# Side-chain changes in a nanobody designed against an HPt domain-containing protein

Target, an HPt domain-containing protein from Bacteroidota: MTKSFMEEEIMFNTALLEELGDNHSLLIIMNFFLTSTPKDLKELQEFVAQKNYHEIYKKAHKLKGAVAMLKAHKMVEVLLLLESAAEIDQNMTMVESLVGIFNKMYQVLERQMLEAMAVLKSDLEQNAQKN

Starting nanobody (the binder), numbered sequentially along the chain: QVQLQESGGGLVQPGGSLRLSCAASGRTSGVLAASWFRQAPGKEREFVAVAIKFFDKTFYADSVQGRFTVSRDDAKNTVYLQMNSLKPEDTAVYYCAIGQSINGGRLERYWGQGTQVTVSA

Here is the predicted structure of the unmutated complex.
Amino acid sequence: MTKSFMEEEIMFNTALLEELGDNHSLLIIMNFFLTSTPKDLKELQEFVAQKNYHEIYKKAHKLKGAVAMLKAHKMVEVLLLLESAAEIDQNMTMVESLVGIFNKMYQVLERQMLEAMAVLKSDLEQNAQKN
Amino acid sequence: QVQLQESGGGLVQPGGSLRLSCAASGRTSGVLAASWFRQAPGKEREFVAVAIKFFDKTFYADSVQGRFTVSRDDAKNTVYLQMNSLKPEDTAVYYCAIGQSINGGRLERYWGQGTQVTVSA
């Protein structure tokens, strides 16, 4: 129940386009995000396995900045909770649950971004042929 | 500018039960978590329980798992801690805390004044 509701609400949207202004810049940012974020997630999992609260907090903070730029507001909320769980609550069951939820949200975001990137690449190719 | 008022503390025998309440007033929008912490004399404040609104989950410290239940009444802006099978080691000042995101940049934690729970053998 709860996971289905959150997955429905973490959808990537076009608000990012409104702030970046052009498709070339958007593609560059999206590609960088998709190539760098899997490493951050792998490191986060390693820090969770080590029960290293300080490194969990730092990685959550870094990821929060990245997903906030993409307007993935529900993912930002999960990372806010994860930061607090690592820093204040210091409860590993809570941390593990939040990391699991975030990983599932990332899989949805990744699919949506890849779909959006394909459209943007097609548009750029058509415009480049006319210009 | 959220204000928290705790109630329900007191003296109870081992094995007894107590229900704490924490009423929130003022700005209550943007609350992501409502939690309980406790602090025994000479010890650091420690996590007890949390209710997370976003995905409707609760989490507990190992020492209270199965004995304590956190719950929320959103209509009253109140969070509860039902404490059962109380032990002398549960003696502490219990604090309610609200995690609130106002501007999206940071989860701010706001704390109540605390209520004393004493479990006397």

All structures and binding outcomes here were predicted by computation, not measured.

## CDR2 and the target surface around M94

Candidate 1 changed V to I at position 50, where the binder's valine rested against target M94. The binder with this change was predicted to underperform the starting design, the first baseline, by a wide margin. No reliable bound arrangement emerged. Isoleucine is only one carbon larger, so the site may have little spare room.

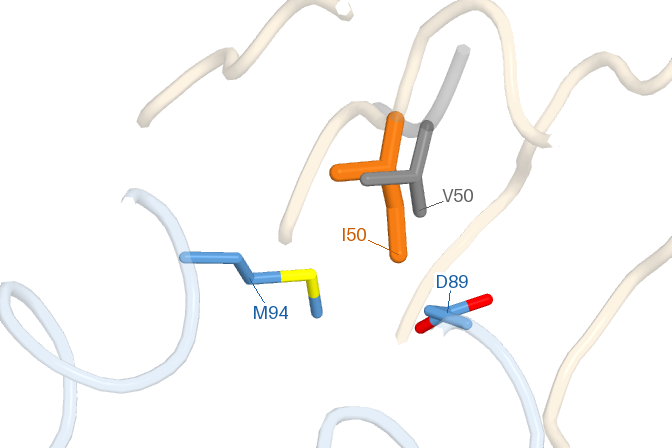
V to I at position 50 near target D89 and M94, with the old side chain gray, the new one orange and target residues blue. These views use one predicted model apiece and draw its polar contacts as dashes; the text goes by what most predictions agree on, which may be fewer bonds.

Candidate 2 changed F to L at position 59, S to F at 101 and R to Q at 109. Binder F59 had covered target T93, M94 and S97, while S101 grazed target L80. Binder R109 had hydrogen-bonded to target S84, touched I88 and formed a salt bridge with D89. The variant's predicted grip was far looser than before. Its placement was uncertain, and the loss could not be assigned to any one change.

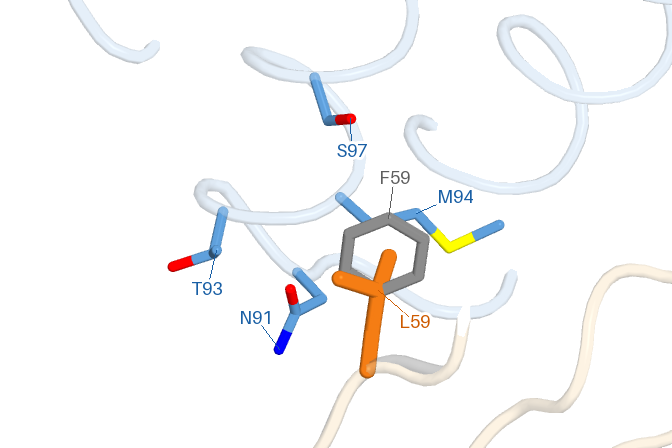
F to L at position 59, overlaid on the earlier pose, with target T93, M94 and S97.

Candidate 3 changed F to L at position 54, whose ring lay against target K74, V78 and M105. This variant was a keeper, predicted to bind much better, and became the baseline. L54 instead met target V78, L81 and I101, suggesting that leucine's shape suited this aliphatic patch better than a flat ring. The gain came even though binder I52 lost contact with target M94, and binder F55 with target L98.

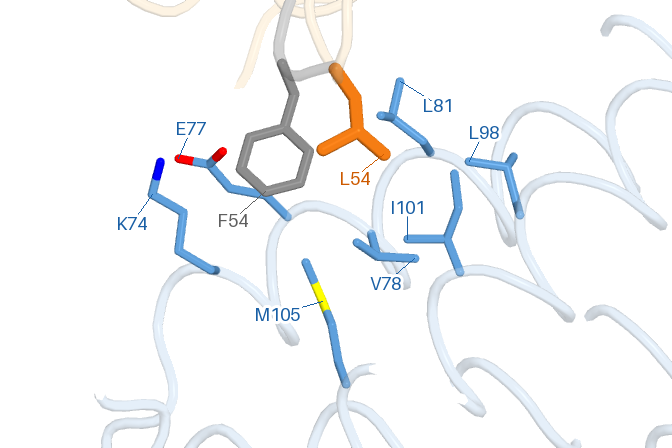
F to L at position 54 among target K74, V78, L81, I101 and M105.

## CDR1, CDR2 and CDR3 along target E77 to L81

Candidate 4 changed L to F at position 32 and L to Y at 107. Binder L32 had touched target E77 and L81, and binder L107 target L80 and L81. The binder with both rings was predicted to fall far short of the baseline, and could not be placed with confidence. Two bulkier residues beside the same target leucine may have crowded the interface.

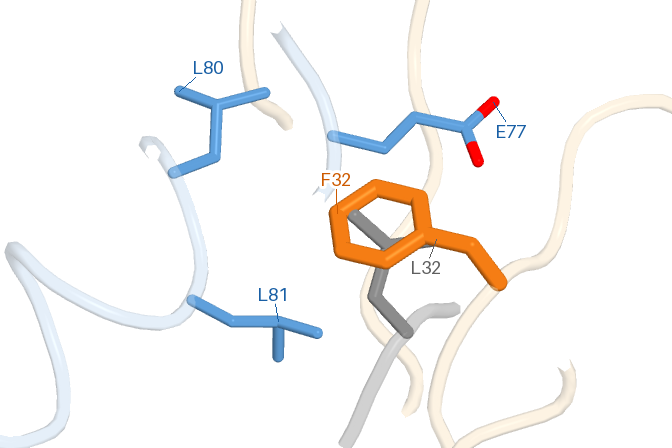
L to F at position 32 with target E77, L80 and L81.

Candidate 5 changed G to N at position 30, G to T at 105 and L to M at 107. Binder G30 had no stable target contact, G105 brushed target L80, and L107 sat on target L80 and L81. The modelled grip was tighter than before, and all three changes entered the baseline. T105 made a backbone hydrogen bond to target K64, M107 kept only L80, and N30 still had no stable partner. Binder R106 lost a salt bridge with target E87. The new hydrogen bond may have helped anchor CDR3, although no change was tested alone.

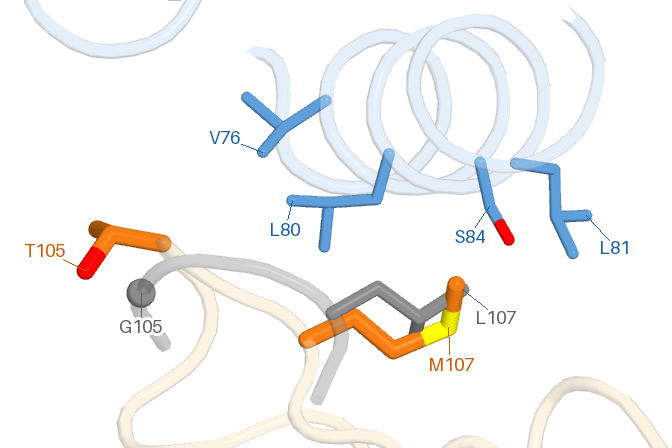
L to M at position 107 and G to T at 105, with target V76, L80, L81 and S84.

Candidate 6 changed I to L at position 52 and R to T at 106. Binder I52 had leaned on target L81, and R106 only skimmed target L80. Predicted to bind better, this variant was kept as the new baseline. L52 reached both L81 and M94 of the target, T106 remained peripheral, and binder N30 gained a hydrogen bond to target E77. Leucine, which branches farther from the backbone, plausibly bridged the two hydrophobic residues better, but the threonine may also have contributed.

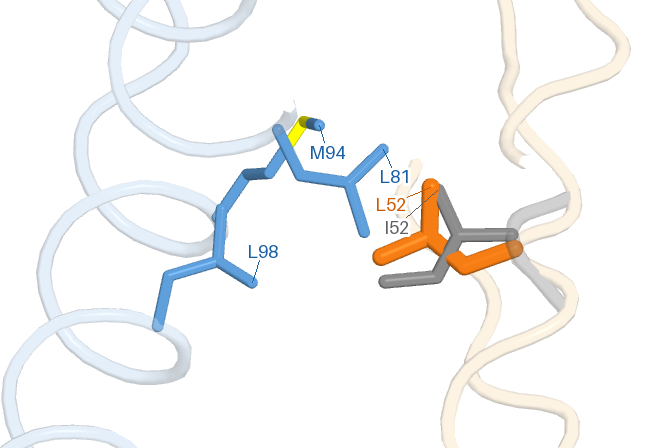
I to L at position 52 with target L81, M94 and L98.

Candidate 7 changed L to K at position 32, L to V at 52 and S to R at 101. Binder L32 had spanned target E77, L80 and L81, L52 had bridged target L81 and M94, and S101 had grazed target L80. The binder with these changes underperformed the baseline in the prediction. K32 and R101 both formed salt bridges with E77, and R101 touched L80, but K32 left both target leucines and V52 lost M94. Binder M107 picked up L81, while N30 lost its hydrogen bond. The charge pairs apparently did not repay the lost contacts.

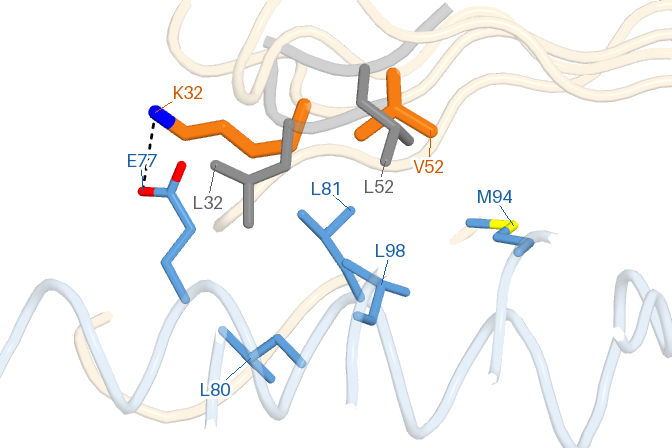
L to K at position 32 and L to V at 52, with target E77, L80, L81 and M94.

Candidate 8 changed L to N at position 32 and K to Y at 57. Binder L32 had lain across target E77, L80 and L81, and K57 against target I101. The computed grip was much looser than before. Y57 kept I101, whereas N32 retained only a hydrogen bond to E77. Binder N30 lost its own bond to E77, and binder L54 lost I101. A short polar residue probably covered the target leucines poorly, though the tyrosine could also have disturbed L54.

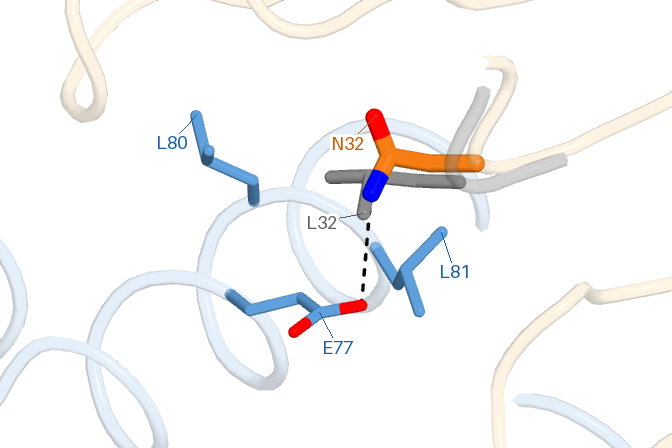
L to N at position 32 with target E77, L80 and L81.

## Position 59 and other sites across the interface

Candidate 9 changed F to W at position 59 and R to S at 109. Binder F59 had covered target T93, M94 and S97, while R109 hydrogen-bonded to target S84 and lay along I88. The variant was dropped, with much worse predicted binding. W59 lost T93, S109 kept just a faint contact with I88, and binder Y60 lost its backbone hydrogen bond to target N91. The larger ring may have displaced the neighboring backbone, and serine was probably too short to replace arginine.

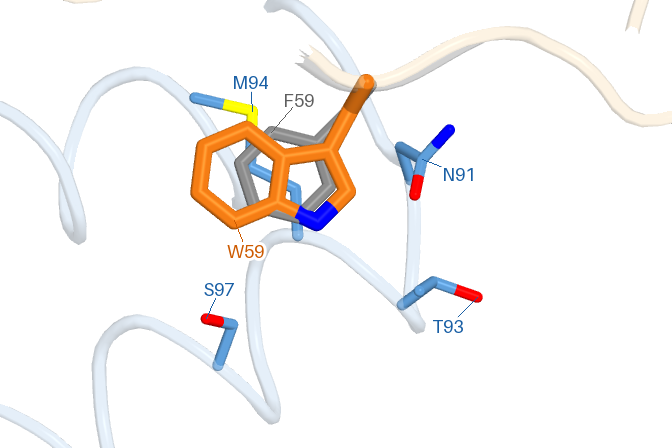
F to W at position 59 with target N91, T93, M94 and S97.

Candidate 10 changed only F to V at position 59, removing the ring from target T93, M94 and S97. The binder with valine was predicted to trail the baseline badly. V59 touched only S97. Binder F37, F47 and L54 lost target I88, D89 and L81, respectively, although M107 gained L81. These scattered losses suggested that the ring helped set the orientation of the whole binder.

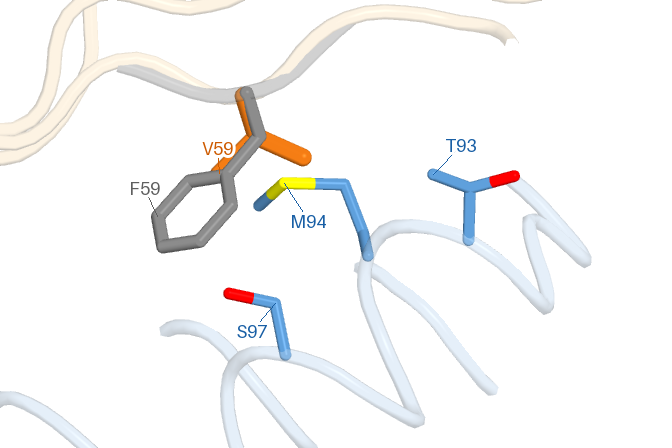
F to V at position 59, with the old binder overlaid on the new pose, beside target T93, M94 and S97.

Candidate 11 changed L to R at position 32, L to I at 54 and M to F at 107. On the target, L32 had contacted E77, L80 and L81, L54 had contacted V78, L81 and I101, and M107 had contacted L80. The predicted grip was far looser than before. R32 formed a salt bridge with E77 but left both leucines, I54 made only glancing contacts, and binder N30 lost its hydrogen bond. F107 spread over target L80, L81 and S84, which seemingly did not offset the poorer fit at the other two positions.

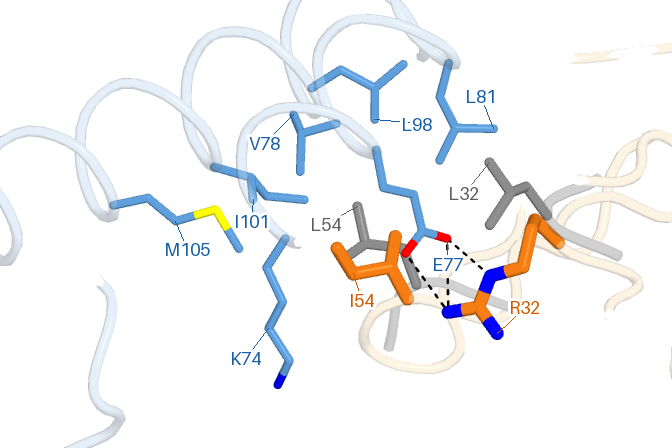
L to I at position 54 and L to R at 32, with target E77, V78, L80, L81 and I101.

Candidate 12 changed S to G at position 35 and F to Y at 59. Binder S35 had no lasting target contact, and F59 covered target T93, M94 and S97. The prediction showed essentially no gain and no loss, so the baseline stood. Y59 kept all three contacts and added a hydrogen bond to S97. G35 made no lasting contact either, and binder W111 gained target I88. Preserving the six-membered ring probably preserved the fit, while the added bond brought no evident benefit.

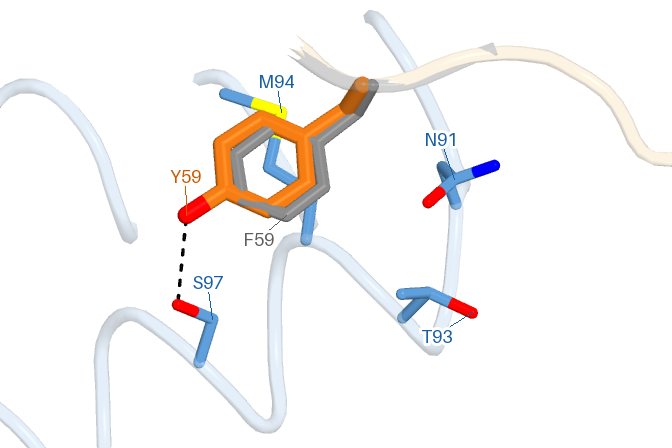
F to Y at position 59 with target T93, M94 and S97.

Candidate 13 changed L to E at position 52, F to Q at 59 and S to G at 101. Binder L52 had touched target L81 and M94, F59 target T93, M94 and S97, and S101 the edge of target L80. The binder with these changes was predicted to underperform the baseline severely, and no dependable complex emerged. Placing a charge and an amide around hydrophobic M94 was a plausible cause, since both groups are costly to strip of water.

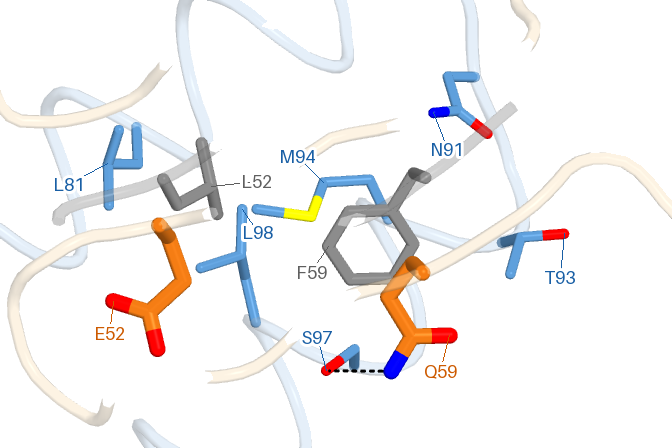
F to Q at position 59 and L to E at 52, with target L81, T93, M94 and S97.

Candidate 14 changed only F to R at position 59, again replacing the ring over target T93, M94 and S97. The modelled grip was much looser than before. R59 touched and hydrogen-bonded to S97 but lost the other two. Binder F37, F47 and L52 lost target I88, D89 and L81, respectively, while M107 gained L81. The resemblance to the valine result suggested that length and a hydrogen bond could not substitute for the ring.

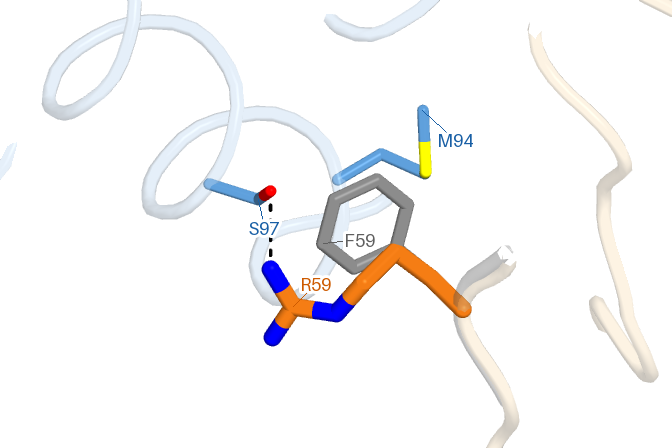
F to R at position 59, with the old binder overlaid on the new pose, beside target M94 and S97.

## Position 52 between target L81 and M94

Candidate 15 changed L to V at position 52, L to F at 54 and T to R at 106. Binder L52 had bridged target L81 and M94, L54 had met target V78, L81 and I101, and T106 had skimmed target L80. This variant was dropped, as it was predicted to bind far worse. V52 lost M94, F54 returned to target K74, V78 and M105, and R106 stayed peripheral. Binder N30 and M107 lost target E77 and L80, respectively. Reversing the favorable change from candidate 3 likely explained part of the decline.

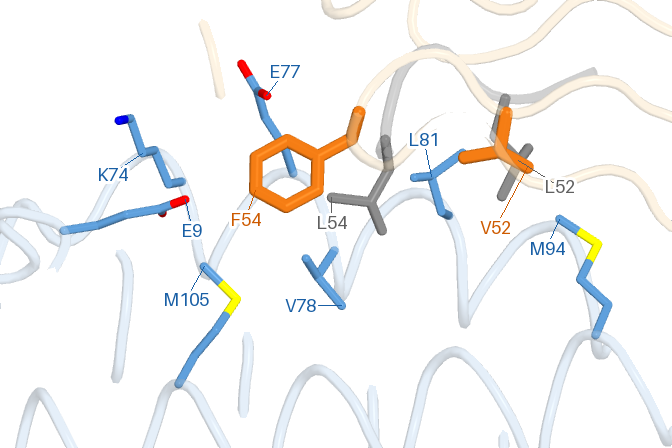
L to F at position 54 and L to V at 52, with target K74, V78, L81, M94 and M105.

Candidate 16 changed L to T at position 52 and G to F at 104. Binder L52 had contacted target L81 and M94, and G104 had brushed target V76 and L80. The binder with this pair was computed to underperform the baseline. F104 reached target H73 and E77, but T52 kept only L81. Binder N30 lost its hydrogen bond, and binder F37 lost target D89. Threonine, like valine, appeared too short to reach M94, although the new ring may have shared the blame.

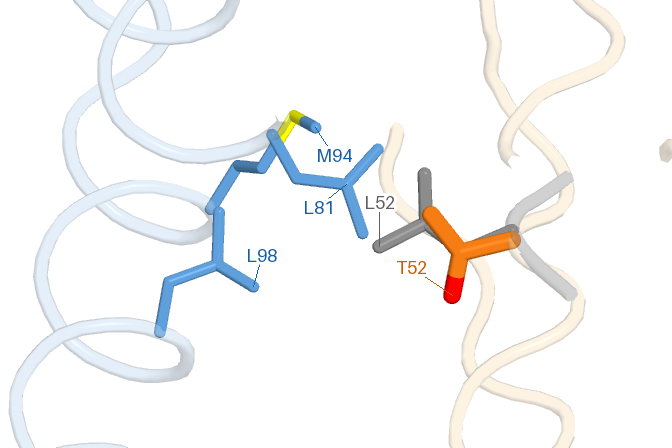
L to T at position 52 with target L81, M94 and L98.

Candidate 17 changed A to P at position 33 and L to V at 52. Binder A33 had lightly touched target L81, and L52 had joined target L81 and M94. The predicted grip was far looser than before. P33 sat more firmly on L81, while V52 again lost M94. The contacts alone did not explain so large a decline, and proline may have strained the CDR1 backbone.

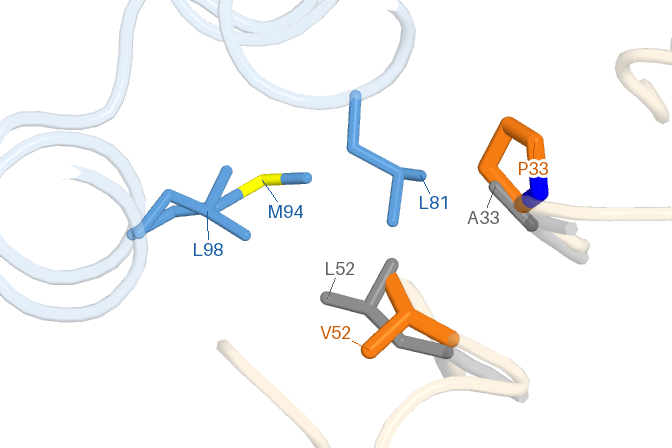
L to V at position 52 and A to P at 33, with target L81, M94 and L98.

## The interface as a whole

Candidate 6 was the best design overall, with a confidently modelled interface and much stronger predicted binding than the start. It carried N30, L52, L54, T105, T106 and M107 as its changes.

Final nanobody: QVQLQESGGGLVQPGGSLRLSCAASGRTSNVLAASWFRQAPGKEREFVAVALKLFDKTFYADSVQGRFTVSRDDAKNTVYLQMNSLKPEDTAVYYCAIGQSINGTTMERYWGQGTQVTVSA

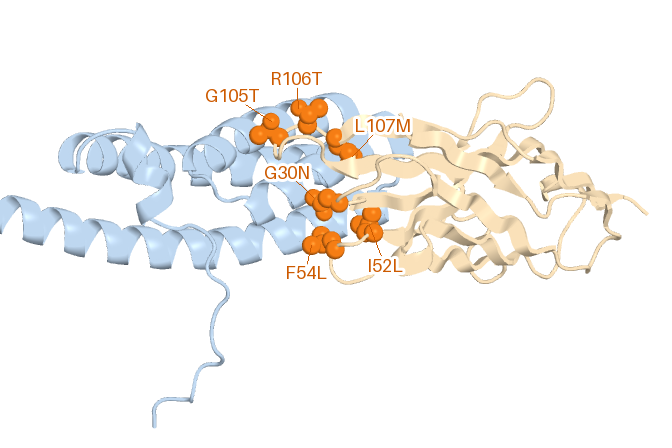
The final complex, with the target pale blue, the binder pale orange and the changed side chains as orange spheres.

The predictions favored close-fitting hydrophobic side chains over target V78, L80, L81, M94 and I101. The clearest preferences, each supported by single changes, were leucine at binder position 54, valine rather than isoleucine at 50, and a ring at 59, where phenylalanine or tyrosine served. Leucine at 32 and 52 and methionine at 107 were also favored, on evidence from combined changes.

Around this core, the favored design kept binder F37 and F47 against target I88, D89 and N91. It also made hydrogen bonds from binder N30 to target E77, R109 to target S84, and the backbones of Y60 and T105 to target N91 and K64. The predictions argued against shortening the side chains at 52 or 109, removing or greatly enlarging the ring at 59, and trading hydrophobic coverage for salt bridges or hydrogen bonds to target E77 or S97.